User: What surface does this nanobody cover on its target, Arabidopsis RNA polymerase II C-terminal domain phosphatase-like 3 (CPL3)?

Target: FASQKLSLVLDIDHTLLNSAKFNEVESRHEEILRKKEEQDREKPYRHLFRFLHMGMWTKLRPGIWNFLEKASKLYELHLYTMGNKLYATEMAKLLDPKGVLFNGRVISKGDDGDPLDGDERVPKSKDLEGVMGMESSVVIIDDSVRVWPQHKMNLIAVERYLYFPCSRRQFGLLGPSLLEL

Starting binder: EVQLVESGGGLVQPGGSLTLSCAASGFTFSDYWLAWYRQAPGKKRELVAGIYSKGDTWYDDSVKGRFTISRDNAKNSVYLQMNSLRAEDTAVYYCARTETSYMEQYTDVWGQGTLVTVSS

Computed backbone of the complex, before any changes:
């Protein structure tokens, strides 16, 4: 095989960013978010977004822009999400506004449910199908070990990025979220 | 019970038009993203068109300019207007919902499908 670079497969949610639906954010937190978003808009590299058309807030993990720039020089970058293609398309545009990082290497598993099998309507795991290159040459960064039953030797598990209070509650965590600090 | 029910499929000649409808029930329709997928025999299911909660749209390149997705929140319905139909558009078309909760944005509810056949 003639590949010149290793492949880096990046999970999106809770790895590179955290999203929250508008109606899952309390009024007091929304006031804080609107102020933070307004201030963030003035920075060259934004980290907080209010997406009206999707009905959600998205907060990027600190350091993400520098990480992507450096990683793109060493690896062929792939985005890989349990979300569907509608979500993946918007997040790819957000993370790669110049279109130079991923070059269509975006994998969404959230379209793979079986319409006729209720137990299999929701995707449950990821695999390296659709990732170019030899499997031994792939590095995976993901917050969730459970979704990679077959490729654990390739996986670098990272701490979940939980910015919004609703995200912390989803994972059963007590205490304030990063937004609240 | 969350349900999506498609209608409007049928046999149509190449170059013809067809409108698919999807009636939704059991959830707050305006909060969700809706989509049409299709699956031809022996092929993987593919996303054809999507519409976000506030009406912005997405189209696969193979249907841009020919298909139009729309939603009517008052009727809890999503539509796919298909024009300039081609033989390769022959498939079972599925209406689908994207879960938009704070955790994951995946397609979680599917209709039963409606068959579109484009043939002479």
């Amino acid at each position: 095989f003639a590949s010149q670079k290793l492949s880096l497969v990046l999970d999106i949610d809770h790895t590179l960013l955290n999203s929250a639906k508008f109606n899952e954010v309390e009024s007091r937190h929304e006031e804080i978010l609107r102020k933070k978003e307004e201030q963030d808009r003035e920075k060259p590299y934004r980290h907080l977004f209010r997406f009206l058309h999707m009905g959600m807030w998205t907060k990027l993990r600190p350091g993400i822009w520098n990480f992507l720039e450096k990683a793109s020089k060493l690896y062929e970058l792939h985005l890989y999400t349990m979300g569907n293609k509608l979500y993946a398309t918007e997040m790819a545009k957000l993370l790669d506004p110049k279109g130079v990082l991923f070059n269509g290497r975006v994998i969404s598993k959230g379209d793979d449910g079986d319409p006729l099998d209720g137990d299999e309507r929701v995707p449950k795991s990821k695999d390296l199908e659709g990732v170019m290159g030899m499997e031994s040459s792939v590095v995976i960064i993901d917050d969730s070990v459970r979704v990679w039953p077959q490729h654990k030797m390739n996986l670098i598990a990272v701490e979940r990025y939980l910015y919004f209070p609703c995200s912390r509650r989803q994972f059963g965590l007590l205490g304030p979220s990063l937004l609240e600090l | 019970e969350v349900q999506l029910v498609e209608s409007g499929g049928g046999l149509v000649q190449p170059g013809g038009s067809l409108t698919l409808s999807c009636a939704a029930s059991g959830f707050t329709f305006s909060d969700y993203w809706l989509a049409w997928y299709r699956q031809a025999p022996g092929k993987k299911r593919e996303l054809v068109a999507g519409i976000y909660s506030k009406g912005d749209t997405w189209y696969d390149d193979s249907v841009k300019g020919r298909f139009t997705i729309s939603r009517d929140n008052a009727k809890n319905s999503v539509y796919l207007q298909m024009n300039s139909l081609r033989a390769e558009d022959t498939a079972v078309y599925y209406c689908a919902r994207t879960e938009t909760s704070y955790m994951e944005q995946y397609t979680d509810v599917w209709g039963q499908g409606t068959l579109v056949t484009v043939s002479s």

Reply: It covers a hydrophobic patch formed by CPL3's M54, M56, L86 and Y87, along with polar residues including K21, H53, N84, D111 and Q170. Numbering is sequential along each chain, not by an antibody scheme. None of these binders has been made or tested; structures and outcomes alike are predictions.

User: The first step is M103E. The binder's M103, in CDR3, rests against target Q170 and F171. Good or bad for binding?

Reply: Bad, by prediction. The glutamate hydrogen-bonds to Q170 but leaves F171, and binder W33 and T100 lose hydrogen bonds to the target. A charged side chain may fit poorly here. M103 stays.

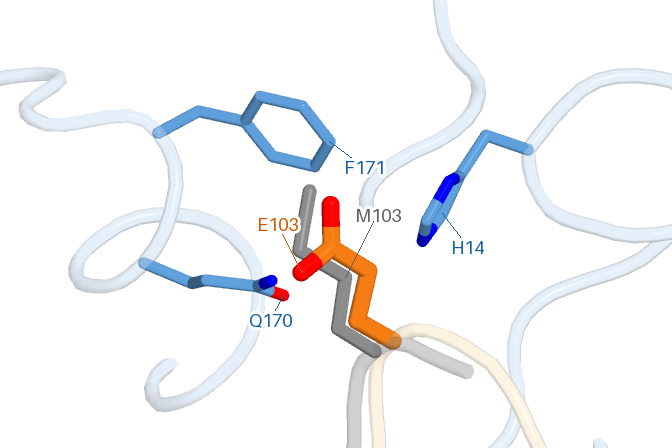
M103E with target H14, Q170 and F171; the old side chain is gray, the new orange and target residues blue. Each close-up shows one of several predicted models, with close polar atoms joined by dashes; the text counts only contacts that most of the models share.

User: Binder D31 grazes target K21 and N23, T100 hydrogen-bonds to K21, and T107 to target N84 and G110. Does D31G+T100I+T107S cost us anything?

Reply: Yes, predicted binding falls sharply. No reliable pose emerges, and the blame cannot be assigned to any single swap. All three are dropped.

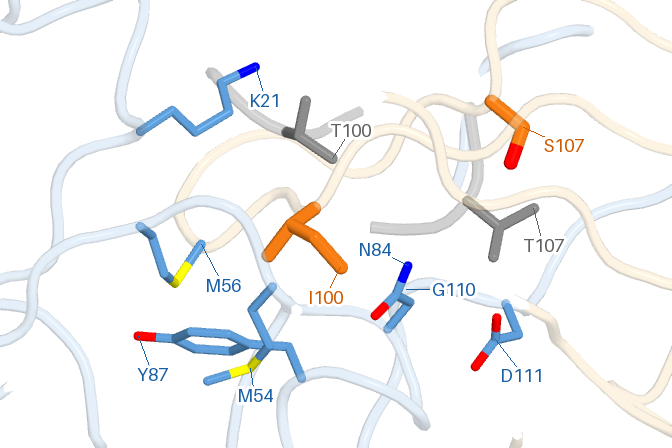
T100I+T107S with target residues including K21, N84 and G110.

User: True or false: M103N, replacing the methionine against target Q170 and F171, changes binding very little.

Reply: True, as modelled. Asparagine only brushes Q170 and the pose shifts, adding a salt bridge from binder K44 to target D112 while several CDR3 hydrogen bonds disappear. These changes may cancel out. The start remains the best design so far.

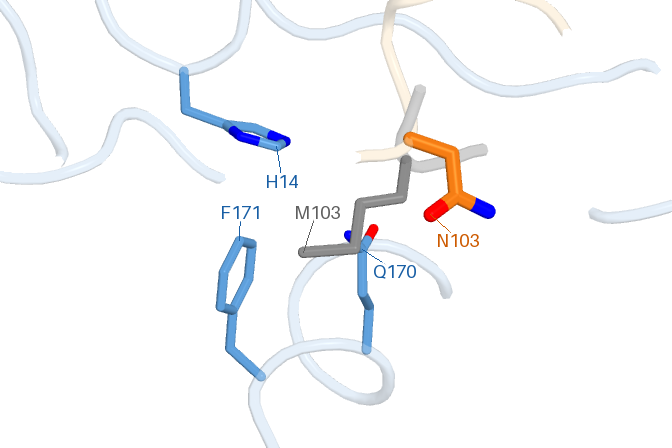
M103N with target H14, Q170 and F171.

User: D31G+T107A alters the binder's light contact with target K21 and N23, and the threonine bonded to target N84 and G110. Good or bad?

Reply: Very bad in the prediction, with no dependable pose, so neither is kept. Losing the threonine hydroxyl could matter, but both combinations also contain D31G, and neither position is tested alone.

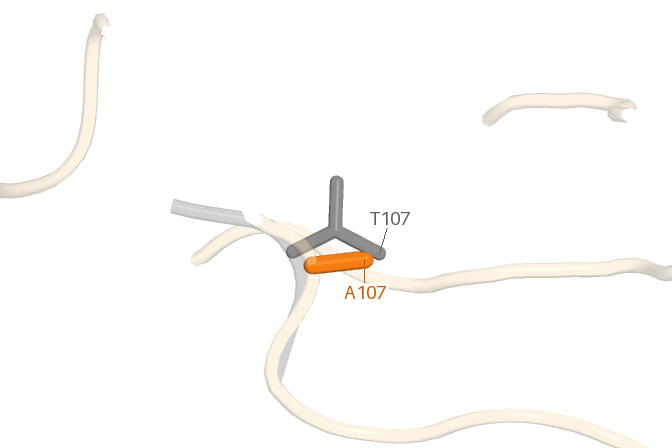
T107A, with the old binder laid onto the new pose.

User: Does M103G, removing the side chain that meets target Q170 and F171, cost any binding?

Reply: No, it gains predicted binding and is carried forward. Glycine only skims target D13, H14, S19, Y87 and Q170, so contacts alone don't explain the gain. Its small size or flexibility may let CDR3 settle more comfortably.

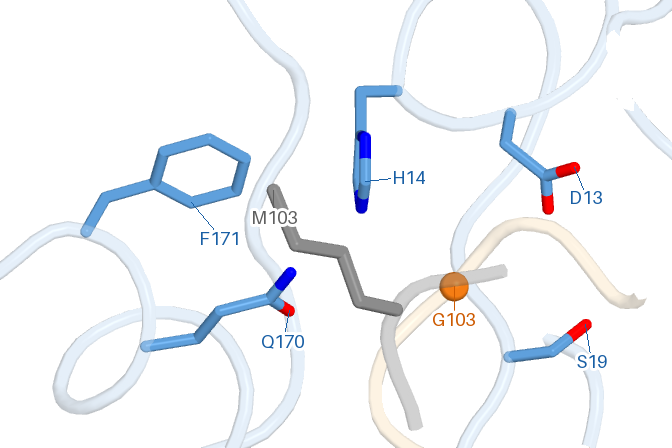
M103G with target D13, H14, S19, Q170 and F171.

User: Binder Q105 lies against target M56 and Y87 and shares a backbone hydrogen bond with N84. True or false: compared with the best design so far, Q105M changes little.

Reply: False; computed binding deteriorates. Methionine keeps those contacts and CDR3 gains polar ones, but binder W33, D56 and W58 lose packing against target M56, H53 and T89, respectively. Accommodating it may disturb the neighboring interface. Q105 stays.

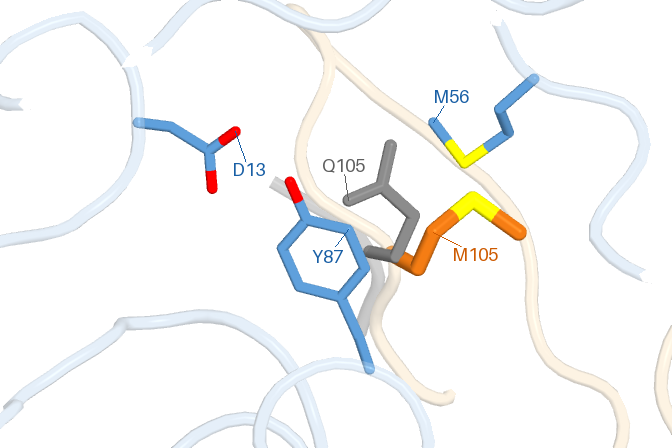
Q105M with target D13, M56 and Y87.

User: Binder Y52, in CDR2, touches target H53, M54, L86 and E90, hydrogen-bonding to the last two. Is Y52R good or bad?

Reply: Bad, with a large predicted loss, so it is discarded. The binder has no trustworthy placement. Arginine probably cannot replace a ring that covers hydrophobic residues while positioning a hydroxyl for hydrogen bonds.

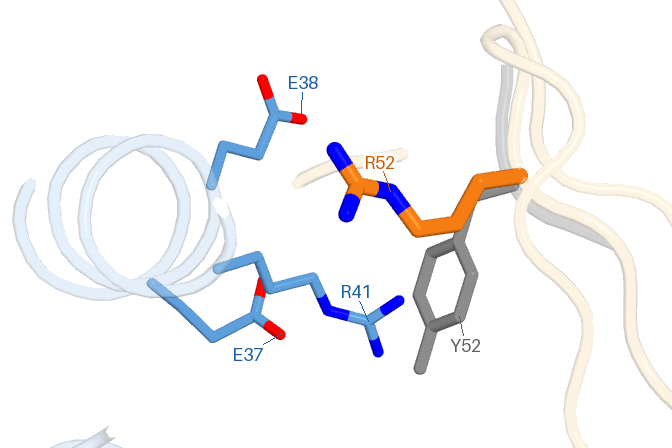
Y52R, with the old binder laid onto the new pose, near target E37, E38 and R41.

User: Does Q105N, shortening the side chain against target M56 and Y87, cost us anything?

Reply: No cost; predicted binding holds. Asparagine keeps Y87 and the backbone bond to target N84 but no longer reaches M56. A new bond from binder S101 to target K21 may help offset losses at binder W33 and R45. The swap is not adopted.

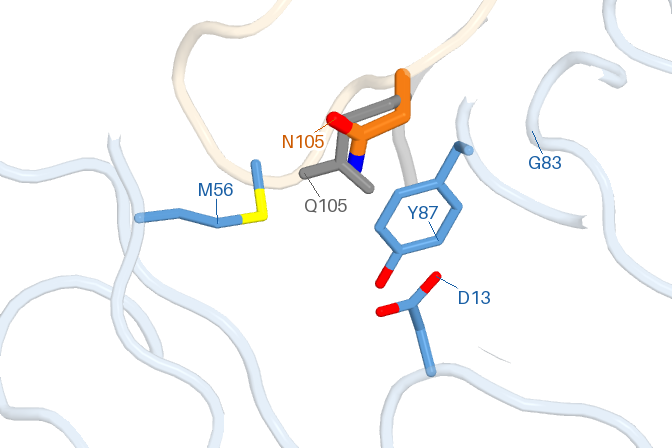
Q105N with target D13, M56, G83 and Y87.

User: True or false: Q105G, removing that side chain from target M56 and Y87 altogether, makes little difference.

Reply: False; modelled binding improves, and Q105G joins M103G. The backbone bond to N84 survives. Binder T100 moves from target K21 to M56, binder E99 forms a salt bridge with K21, and the binder's G103 backbone bonds to Y87. Glycine seemingly gives the loop room to rearrange.

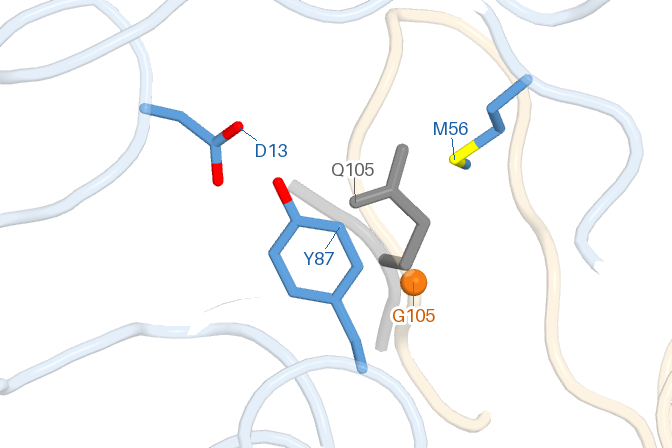
Q105G with target D13, M56 and Y87.

User: Binder T98 hydrogen-bonds to target N84. Good or bad for binding: T98R?

Reply: Bad, by a wide computed margin, and no convincing pose remains. Arginine is probably too long for a place where threonine makes a short polar contact. T98 stays.

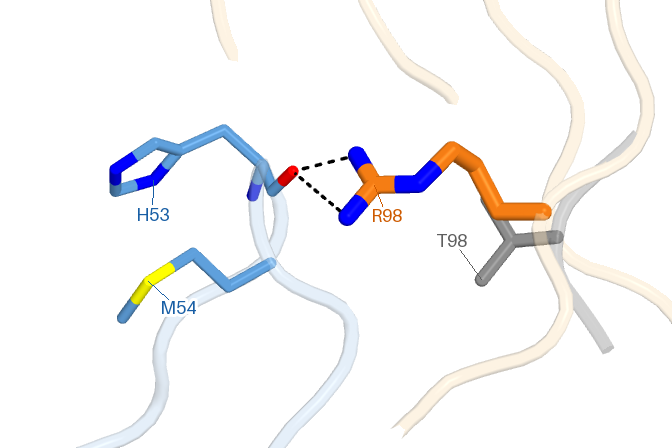
T98R, with the old binder laid onto the new pose, near target H53 and M54.

User: Binder K54, in CDR2, leans on target L52 and H53. Is there a price for K54A?

Reply: None; binding is expected to hold. Alanine gives up L52 but still touches H53 and makes a backbone hydrogen bond with it, suggesting that the lysine side chain is dispensable. The best design so far is unchanged.

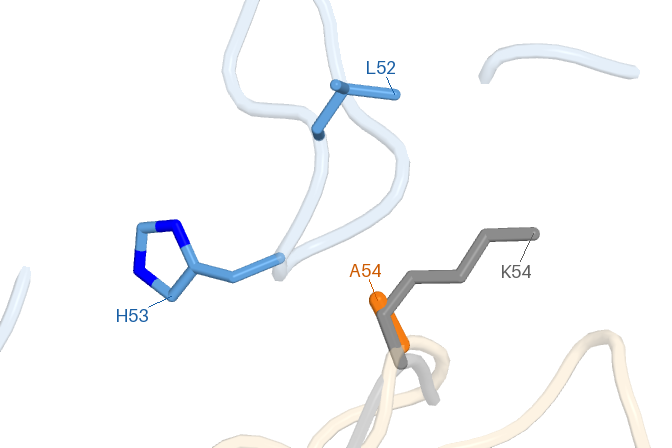
K54A with target L52 and H53.

User: True or false: K54G, taking away the whole side chain beside target L52 and H53, hardly changes binding.

Reply: False; predicted binding improves, and K54G is kept. Glycine also bonds to H53 through the backbone, and binder S53 gains a hydrogen bond to the backbone of target M54. Since alanine brings no gain, the turn may benefit from backbone angles that glycine adopts more easily.

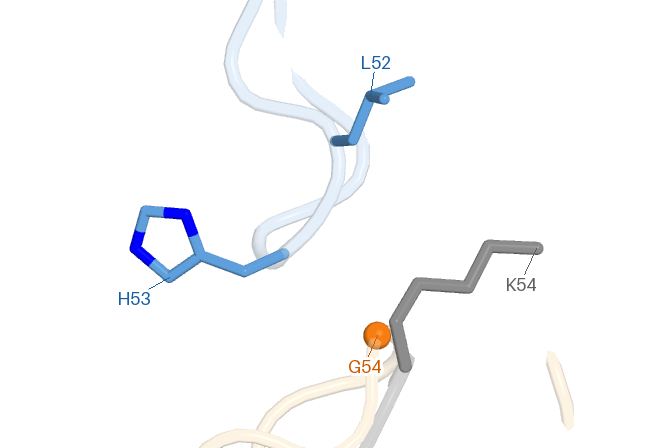
K54G with target L52 and H53.

User: Binder Y102 sits against target Q170, with its backbone bonded to target E24. Is Y102L good or bad?

Reply: Neither, in the prediction. Leucine makes only glancing contact with target H14 and Q170, but new backbone bonds from binder S101, T107 and D108 may compensate. Y102 stays.

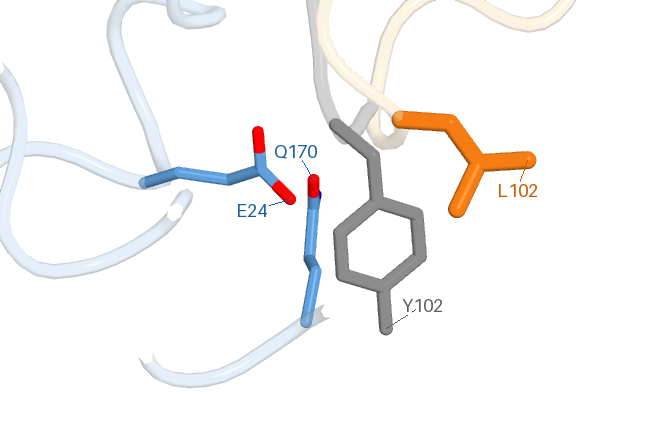
Y102L with target E24 and Q170.

User: The backbone of binder G103 hydrogen-bonds to target Y87. Does G103L cost anything?

Reply: Yes, computed binding drops, so glycine stays. Leucine packs against target H14 and Q170, but the Y87 bond goes, as do binder E99's salt bridge and binder E104's contacts with target D13 and G83. Bulk here probably displaces the loop.

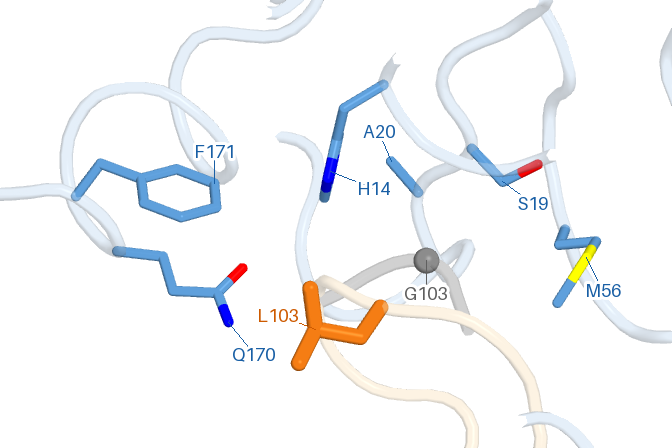
G103L with target residues including H14, Q170 and F171.

User: Which design comes out best overall?

Reply: The one carrying K54G+M103G+Q105G. It is predicted to bind far better than the start, with a confidently modelled interface.

Final binder: EVQLVESGGGLVQPGGSLTLSCAASGFTFSDYWLAWYRQAPGKKRELVAGIYSGGDTWYDDSVKGRFTISRDNAKNSVYLQMNSLRAEDTAVYYCARTETSYGEGYTDVWGQGTLVTVSS

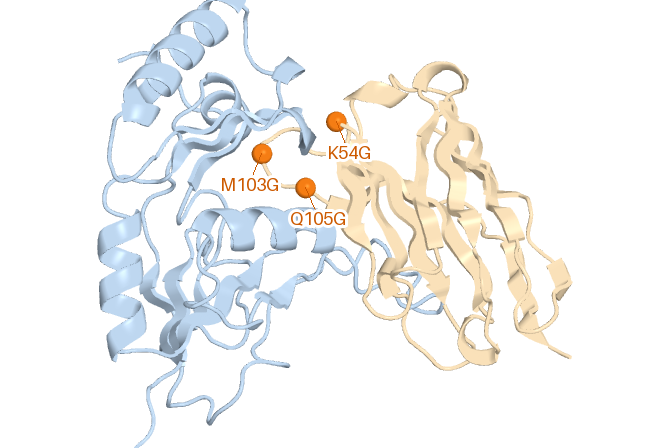
The final complex, with the target pale blue, the binder pale orange and K54G+M103G+Q105G marked as orange spheres.

User: What does this target want from a binder?

Reply: The predictions favor aromatic side chains at binder W33, Y52 and W58 over the hydrophobic patch around target L86, although only Y52 is probed by a swap. Polar contacts surround them: binder T98 and T107 with target N84, binder E99 with target K21, and binder Y37 with target D111.

They also favor glycine at binder positions 54, 103 and 105, where the backbone itself bonds to target H53, Y87 and N84, respectively. Position 102 accepts tyrosine or leucine.

They disfavor arginine at binder 52 or 98, glutamate or leucine at 103, methionine at 105, and the combinations that change D31 and T107 together.